A helical minibinder against YeaZ

The starting design is a 71-residue minibinder that lays two helices against the universal bacterial protein YeaZ.

Target sequence: MKTAVDIVVITLTSPLHVGIYENNQRIKTFQTTEQTSEALPLLFRDILKEYQPARLFFARGPGSFMAIKITYIFLKTLSLTLQIPLLACDGFLFNEGNPIRAMRNLYFVKKEGVISTERFAHEYAQNFSLPEVLEESYFNHDNEPLYMLPAV

Starting binder: LSEEALEVIFELFEELVDDVRRMNEKIEEKMEKARDEEERERVEEEERRQLREQIRKMERLVERAKKLLGQ

The two are predicted to dock like this:
């Protein structure tokens, strides 16, 4: 009865993004500057009235520990409750590989598949976007939050 | 799964948020004080353990709520 969909969640920075996908095509998006802990239950109440989730996808980090942890707990609970997969990838898929802010002038960077930190004098905008096409091969079941404070 | 059961689950999640925030503050403090890579790895392992315990707690609360609602 309800449409079966995949759901992609990005909460690495504000605004957060949630995308609804049918047959790997993005059919609907949500964006909000509200706190992750308030936004996810509100959005998912609405989503679950209209759609039947088949798989959940999210950006596991690097980024804010609190927002990522809250997202993980919420999505993992839903995954277990509904008995559907939770898949993840790092956040660089959603920002064209640009630096992700860690703190002040320190950024996470990804070069040749390796995530490290680097200081920049120039500020990088923290813009994340949902893909138009869901490429599931970029995600896997290694879905626990990526706890990178910078270490070599 | 009924709408009532899902709403209870969302309410349980919302009640958990303050506990998660407090735990996160402790882990971040320990990470800032870590002196070397070995200490950072231990703090990360502690965090992963706590996260898994939170998930198990949610699983138990969800299961009890489903039983109370006859589901």
């Amino acid at each position: 009865m309800k449409t079966a969909v995949d759901i992609v969640v990005i909460t690495l920075t504000s605004p957060l993004h949630v995308g609804i996908y049918e047959n790997n095509q993005r059919i609907k998006t949500f964006q909000t500057t509200e706190q992750t802990s308030e936004a996810l239950p509100l959005l998912f109440r609405d989503i679950l009235k209209e759609y039947q989730p088949a798989r959940l996808f999210f950006a596991r980090g690097p980024g804010s520990f609190m927002a990522i942890k809250i997202t993980y707990i919420f999505l993992k609970t839903l995954s277990l409750t509904l008995q559907i997969p939770l898949l993840a990838c790092d956040g660089f898929l959603f920002n064209e590989g640009n630096p992700i802010r860690a703190m002040r002038n320190l950024y996470f960077v990804k070069k040749e598949g390796v995530i490290s930190t680097e200081r920049f004098a120039h500020e990088y905008a923290q813009n994340f976007s949902l893909p138009e096409v869901l490429e599931e091969s970029y995600f896997n079941h290694d879905n626990e939050p990526l706890y990178m404070l910078p270490a070599v | 799964l009924s709408e009532e059961a899902l709403e209870v689950i969302f309410e349980l999640f919302e009640e958990l948020v303050d506990d998660v925030r407090r735990m996160n503050e402790k882990i971040e403090e320990k990470m800032e004080k870590a002196r070397d890579e070995e200490e950072r790895e231990r703090v990360e392992e502690e965090e992963r353990r706590q996260l898994r315990e939170q998930i198990r707690k949610m699983e138990r609360l969800v299961e009890r709520a489903k039983k109370l609602l006859g589901q």

The first helix runs from the target's Thr81, past Phe44, Arg45 and Phe74, to Met66 and Lys69. The second returns from the target loop around Tyr147, over Tyr72 and Ile73, to Leu80. Every structure and binding effect described here is a computed prediction, not a measurement. Each variant is compared with the reference, the best design so far.

We begin with F10V+N24H. The binder's Phe10 lies among target Phe44, Arg45, Leu48 and Phe74, while its Asn24 touches Met66 and hydrogen-bonds to Lys69. The variant underperforms badly in silico. His24 keeps the hydrogen bond, but Val10 reaches only target Pro41, so the vacated hydrophobic patch is the likelier cause.

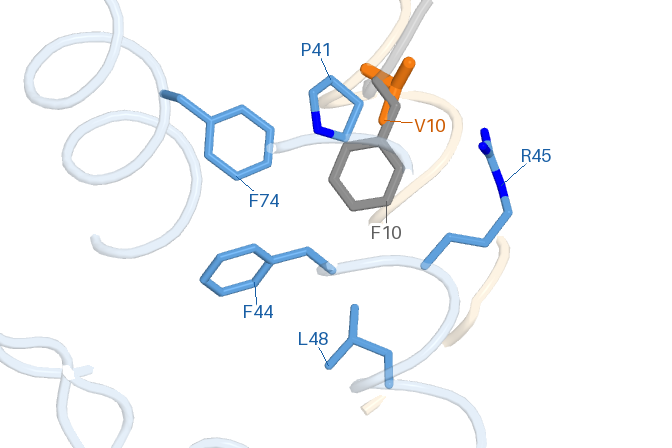
F10V beside target Phe44, Arg45, Leu48 and Phe74, with the old side chain gray, the new one orange and target residues blue. Dashes in these pictures mark polar contacts in a single prediction; the description keeps to bonds found in a majority of the models.

N24H+I55V+M58H combines the same histidine with swaps at Ile55, which rests on target Tyr72, Ile73 and Lys76, and Met58, which covers target Thr77. It underperforms in silico. Val55 keeps its partners and His58 adds a hydrogen bond to Thr77, so the contacts offer no clear explanation.

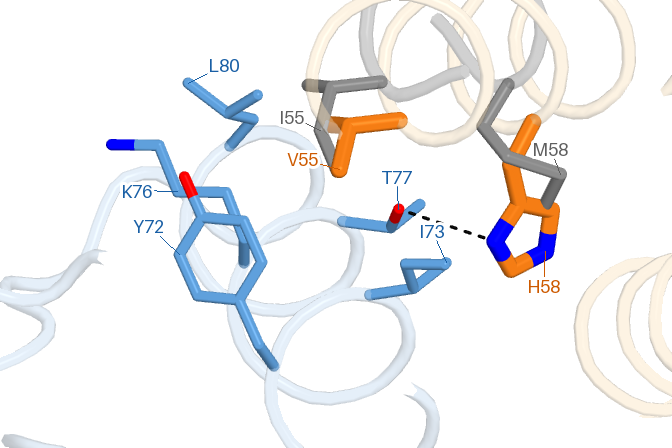
I55V and M58H with target Tyr72, Ile73, Lys76 and Thr77.

F10E+N24H+V62T revisits Phe10 and Asn24 and replaces Val62, a neighbor of target Thr81. This underperforms by a wide margin in silico. The binder shifts, Glu10 meets only target Pro41, and the salt bridges from binder Glu7 and Glu14 to Arg45 disappear. A carboxylate probably suits this greasy patch poorly, even with an arginine nearby.

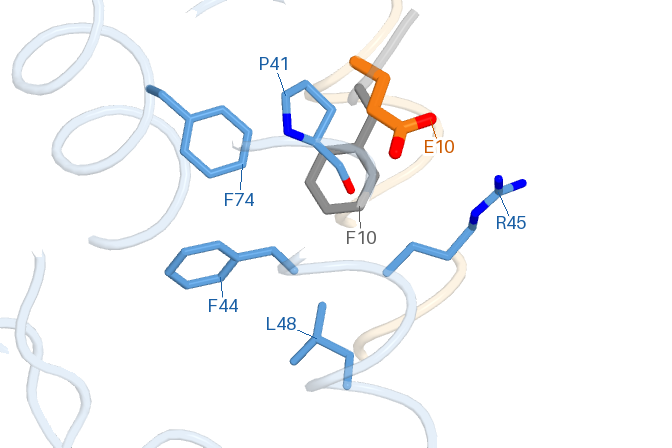
F10E with target Pro41, Phe44, Arg45 and Phe74.

L6V+F10W+M31Y changes Phe10 along with Leu6 and Met31, which touch target Leu48 and Leu149 respectively. In silico it underperforms heavily. Trp10 covers the whole patch, but Val6 only grazes the target, and binder Phe13 and Val20 both leave Ile73. The larger ring may disturb the seating of the helix, though the other swaps could contribute.

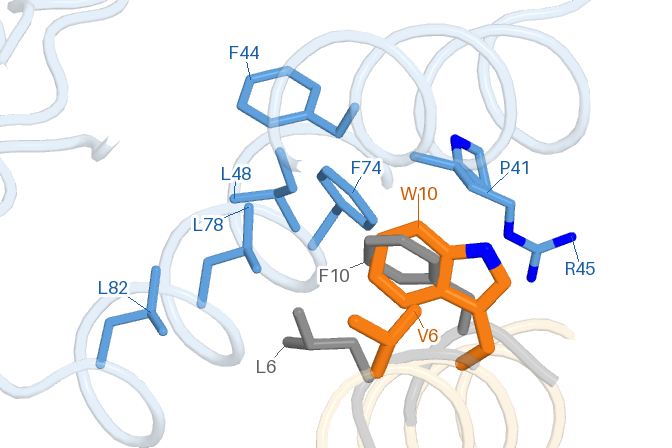
F10W and L6V with target Phe44, Arg45, Leu48 and Phe74.

F10Y+E59D adds a hydroxyl to the ring at Phe10 and shortens Glu59, which leans on target Leu80. The variant strongly underperforms in silico. Tyr10 keeps target Arg45 and Phe74 but loses Phe44 and Leu48, and Asp59 hardly reaches Leu80. The hydroxyl may be awkward to bury from this position.

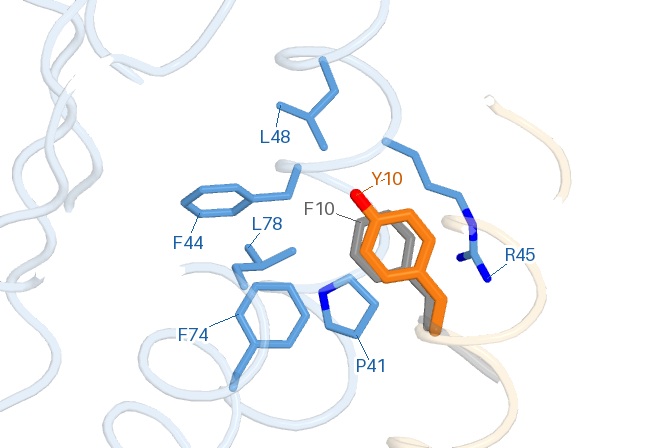
F10Y with target Phe44, Arg45, Leu48 and Phe74.

In F13L+E14A+E44K, the outgoing Phe13 contacts target Pro41, Ile73 and Phe74, Glu14 pairs with Arg45, and Glu44 touches Tyr147. The result is about level with the reference in silico, and the swaps are not kept. The binder settles differently, with Leu13 against target Phe74, Thr77 and Leu78. Repacking may offset the lost salt bridge and Lys44's lack of a partner.

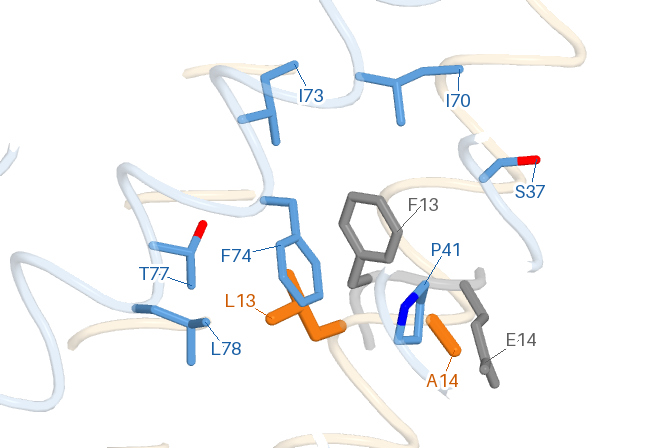
F13L and E14A with target Pro41, Ile73, Phe74, Thr77 and Leu78.

F10A+M58H strips the ring from the target's Phe44 patch and again replaces the methionine over Thr77. It underperforms severely in silico. Ala10 holds no lasting contact, His58 only brushes Thr77, and both salt bridges to target Arg45 go. Weakening both helices together may be what costs so much.

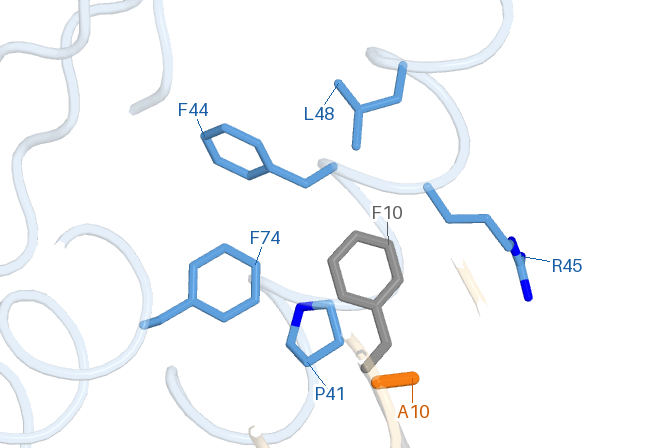
F10A with target Phe44, Arg45, Leu48 and Phe74.

A5L+E44R alters Ala5, which has no regular partner, and Glu44, beside target Tyr147. This variant outperforms the starting design in silico and becomes the reference. Leu5 reaches target Thr81, and Arg44 hydrogen-bonds to the backbone of Leu149. The swaps extend opposite ends of the interface, and either could account for the gain.

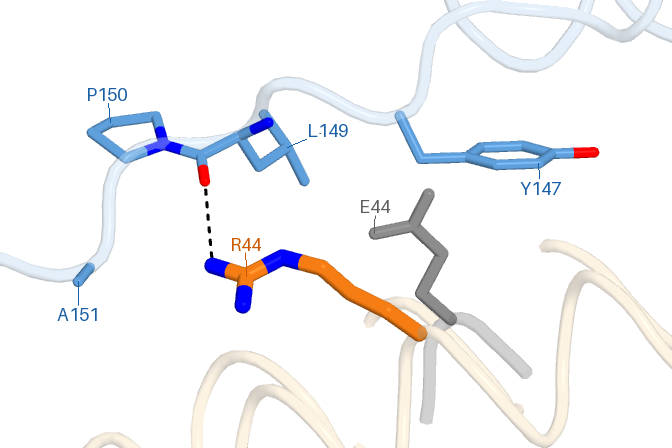
E44R with target Tyr147 and Leu149.

V20P+R21I replaces Val20, against target Met66 and Ile70, and Arg21, which touches Met66 and now hydrogen-bonds to Ser37. It matches the reference in silico, near enough, and is set aside. Pro20 meets target Ile73 while Ile21 takes over Met66 and Ile70. That nonpolar cover may balance lost hydrogen bonds and the usual cost of proline in a helix.

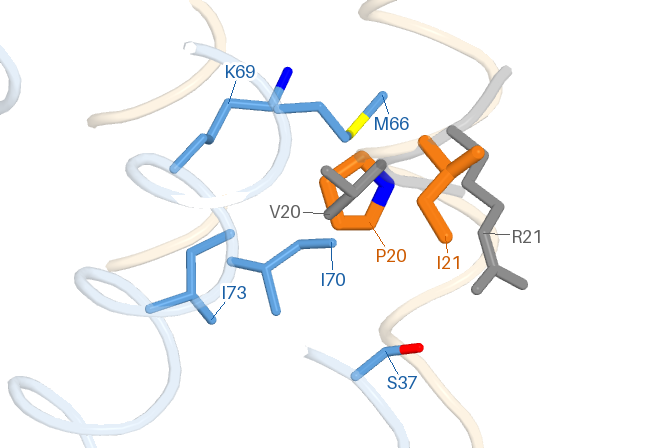
V20P and R21I with target Ser37, Met66, Ile70 and Ile73.

L1F+L5M concerns the binder's amino terminus, where both leucines touch target Thr81 and Leu1 also meets Leu82. In silico, the pair underperforms. The new side chains keep the same partners, so the local contacts leave the drop unexplained.

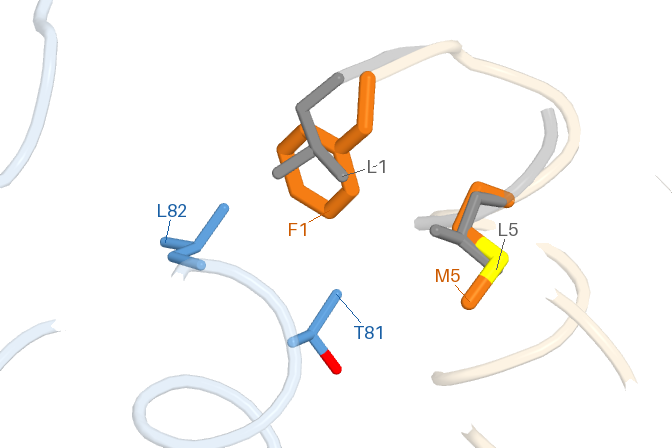
L1F and L5M with target Thr81 and Leu82.

L1N+F10G+E47K replaces that terminal leucine, the Phe10 ring over target Phe44 and Phe74, and Glu47, which forms a salt bridge with target Lys69. It underperforms drastically in silico, and no reliable binding arrangement emerges. Lost hydrophobic surface, a helix-loosening glycine and a positive charge facing Lys69 could all contribute.

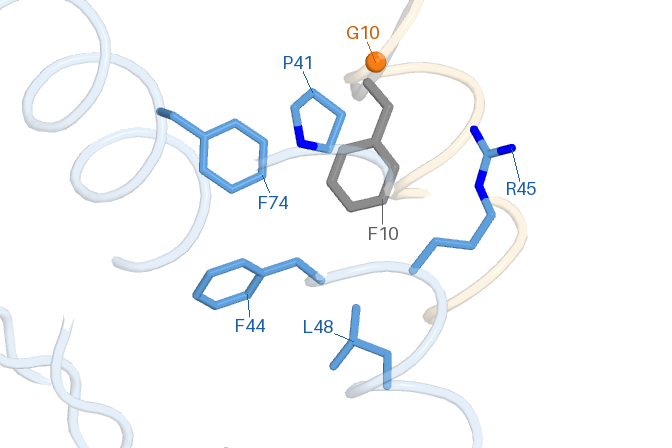
F10G with target Phe44, Arg45 and Phe74.

F10A+R40K removes the same ring and changes Arg40, which touches target Ala151. The variant roughly ties the reference in silico and is not adopted. Ala10 and Lys40 make only glancing contacts, while binder Leu6 picks up target Arg45. Phe10 is therefore not always indispensable. Perhaps this reference, with Arg44 holding the target loop and Met58 intact, can better spare it.

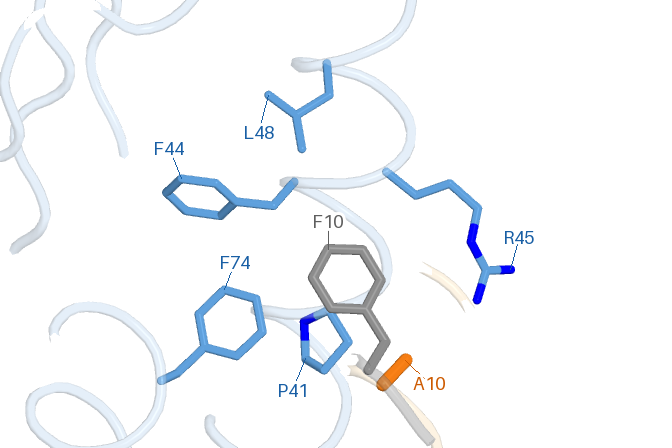
F10A with target Pro41, Phe44, Arg45 and Phe74.

E7A+N24S+R52G changes polar residues: Glu7 pairs with target Arg45, Asn24 with Lys69, and Arg52 with Glu144. The combination underperforms in silico. Ser24 preserves the hydrogen bond, but both salt bridges vanish and binder Val20 leaves Met66 and Ile70. The missing charge pairs are plausible causes, as is glycine within a helix.

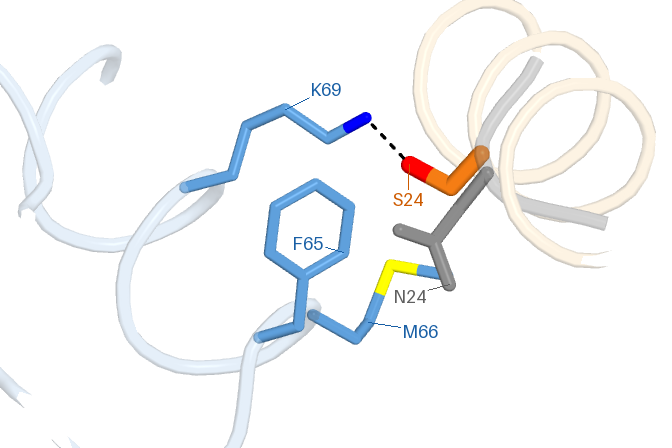
N24S with target Phe65, Met66 and Lys69.

L5A+L51W+M58D swaps Leu5 by target Thr81, Leu51 among Tyr72, Ile73 and Pro145, and Met58 over Thr77. Here the design underperforms sharply in silico. Trp51 adds target Lys69, but Ala5 and Asp58 lose their partners and binder Ile55 leaves Ile73. The bulky ring may crowd its neighbor, and aspartate is a poor substitute for methionine's nonpolar reach.

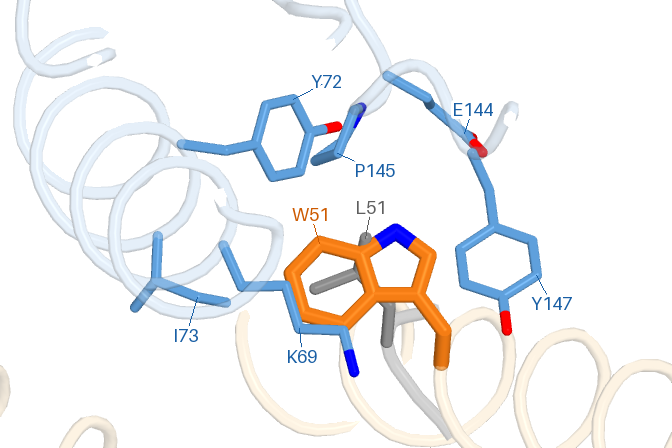
L51W with target Lys69, Tyr72, Ile73 and Pro145.

L1I+E47S changes Leu1, on target Thr81 and Leu82, and Glu47, which touches Tyr147 and pairs with Lys69. It outperforms the reference in silico and replaces it. Ile1 keeps Leu82, Ser47 keeps Tyr147 and hydrogen-bonds to Lys69, and binder Val20 regains Ile73. A small neutral side chain may let the helices settle more snugly, though neither swap is tested alone.

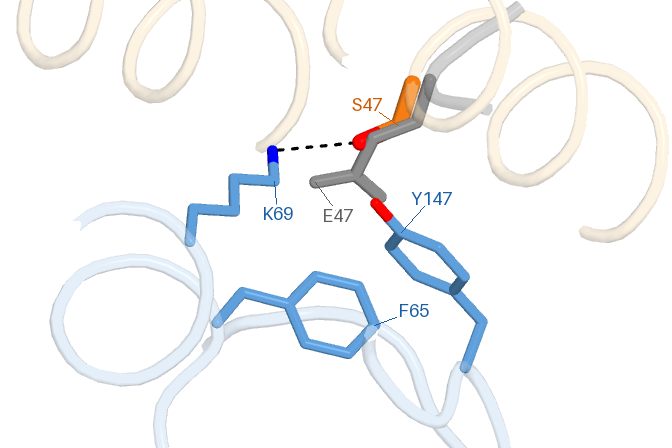
E47S with target Lys69 and Tyr147.

N24H+R35G pairs the swap at Asn24, still beside target Met66 and Lys69, with one at Arg35, a binder loop residue clear of the target. Little changes in silico, and the reference stands. His24 adds target Phe65 and keeps its hydrogen bond, while binder Ser47 loses its own to Lys69. The histidine appears to be tolerated.

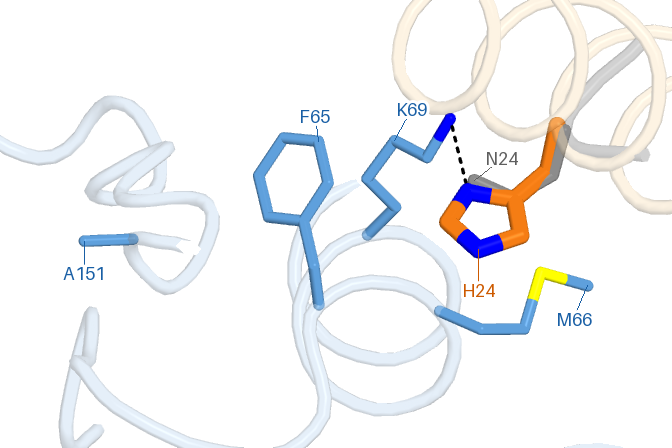
N24H with target Phe65, Met66 and Lys69.

L6Y+N24H+I55V replaces Leu6, which touches target Leu48, together with Asn24 by Lys69 and Ile55 by Tyr72, Ile73 and Lys76. The variant outperforms in silico and is carried forward. Tyr6 spreads across target Phe44, Arg45, Leu48, Phe74 and Leu78 and hydrogen-bonds to the Pro41 backbone, while binder Phe10 moves over to Pro41 and Leu42. Filling the patch while satisfying the hydroxyl makes Tyr6 the likeliest contributor. His24 and Val55 also appeared in the underperforming N24H+I55V+M58H, which casts suspicion on His58.

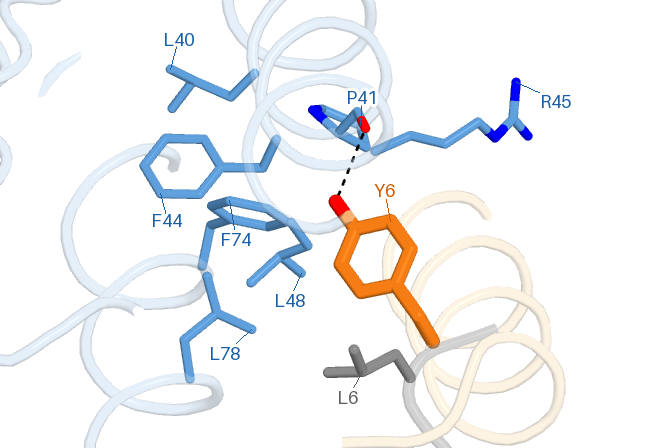
L6Y with target Pro41, Phe44, Arg45, Leu48, Phe74 and Leu78.

R44Q+L51Q puts glutamine in place of Arg44, bonded to the target's Leu149 backbone, and Leu51, against Lys69, Tyr72, Ile73 and Pro145. This underperforms in silico. Gln44 finds the target's Tyr147 backbone instead, but Gln51 loses Lys69 and Ile73, and binder Tyr6 slips off Phe44 and Phe74. A polar amide probably serves the Ile73 surface less well than leucine.

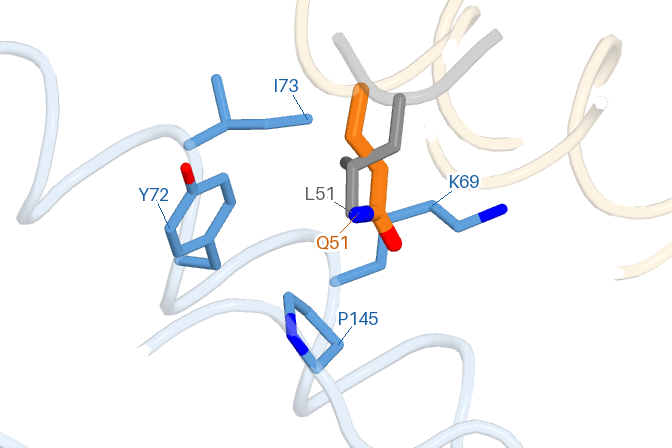
L51Q with target Lys69, Tyr72, Ile73 and Pro145.

The best design overall is the one reached with L6Y+N24H+I55V, carrying L1I+A5L+L6Y+N24H+E44R+E47S+I55V in all. It far outperforms the starting design in silico, and its interface is predicted with confidence.

Final binder: ISEELYEVIFELFEELVDDVRRMHEKIEEKMEKARDEEERERVREESRRQLREQVRKMERLVERAKKLLGQ

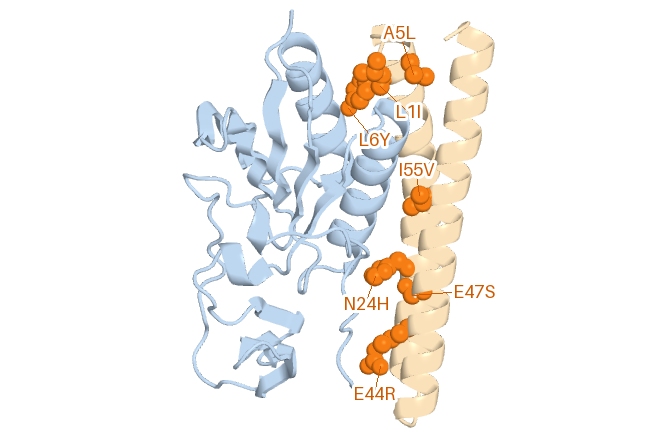
The final complex, with the target pale blue, the binder pale orange and side chains that differ from the start as orange spheres.

The predictions favor aromatic cover for the target patch formed by Phe44, Leu48 and Phe74, best supplied by tyrosine at binder position 6, with phenylalanine at 10 alongside on Pro41. Binder positions 13, 17 and 20 continue the nonpolar strip across target Ile70, Ile73 and Met66. On the second helix, the favored residues are leucine at 51, valine or isoleucine at 55 and methionine at 58, covering target Tyr72, Ile73 and Thr77.

Around the edges, the favored binder has an aliphatic residue at position 1, Glu7 facing target Arg45, Arg52 facing Glu144, and Arg44 reaching the Leu149 backbone. Near target Lys69, it has a neutral hydrogen-bonding residue at 24 and a small serine at 47. The predictions argue against polar or much bulkier residues at 51, histidine or aspartate at 58, and most replacements of Phe10, although alanine there is tolerated in one setting. Because every swap came with others, these preferences remain inferences from combinations.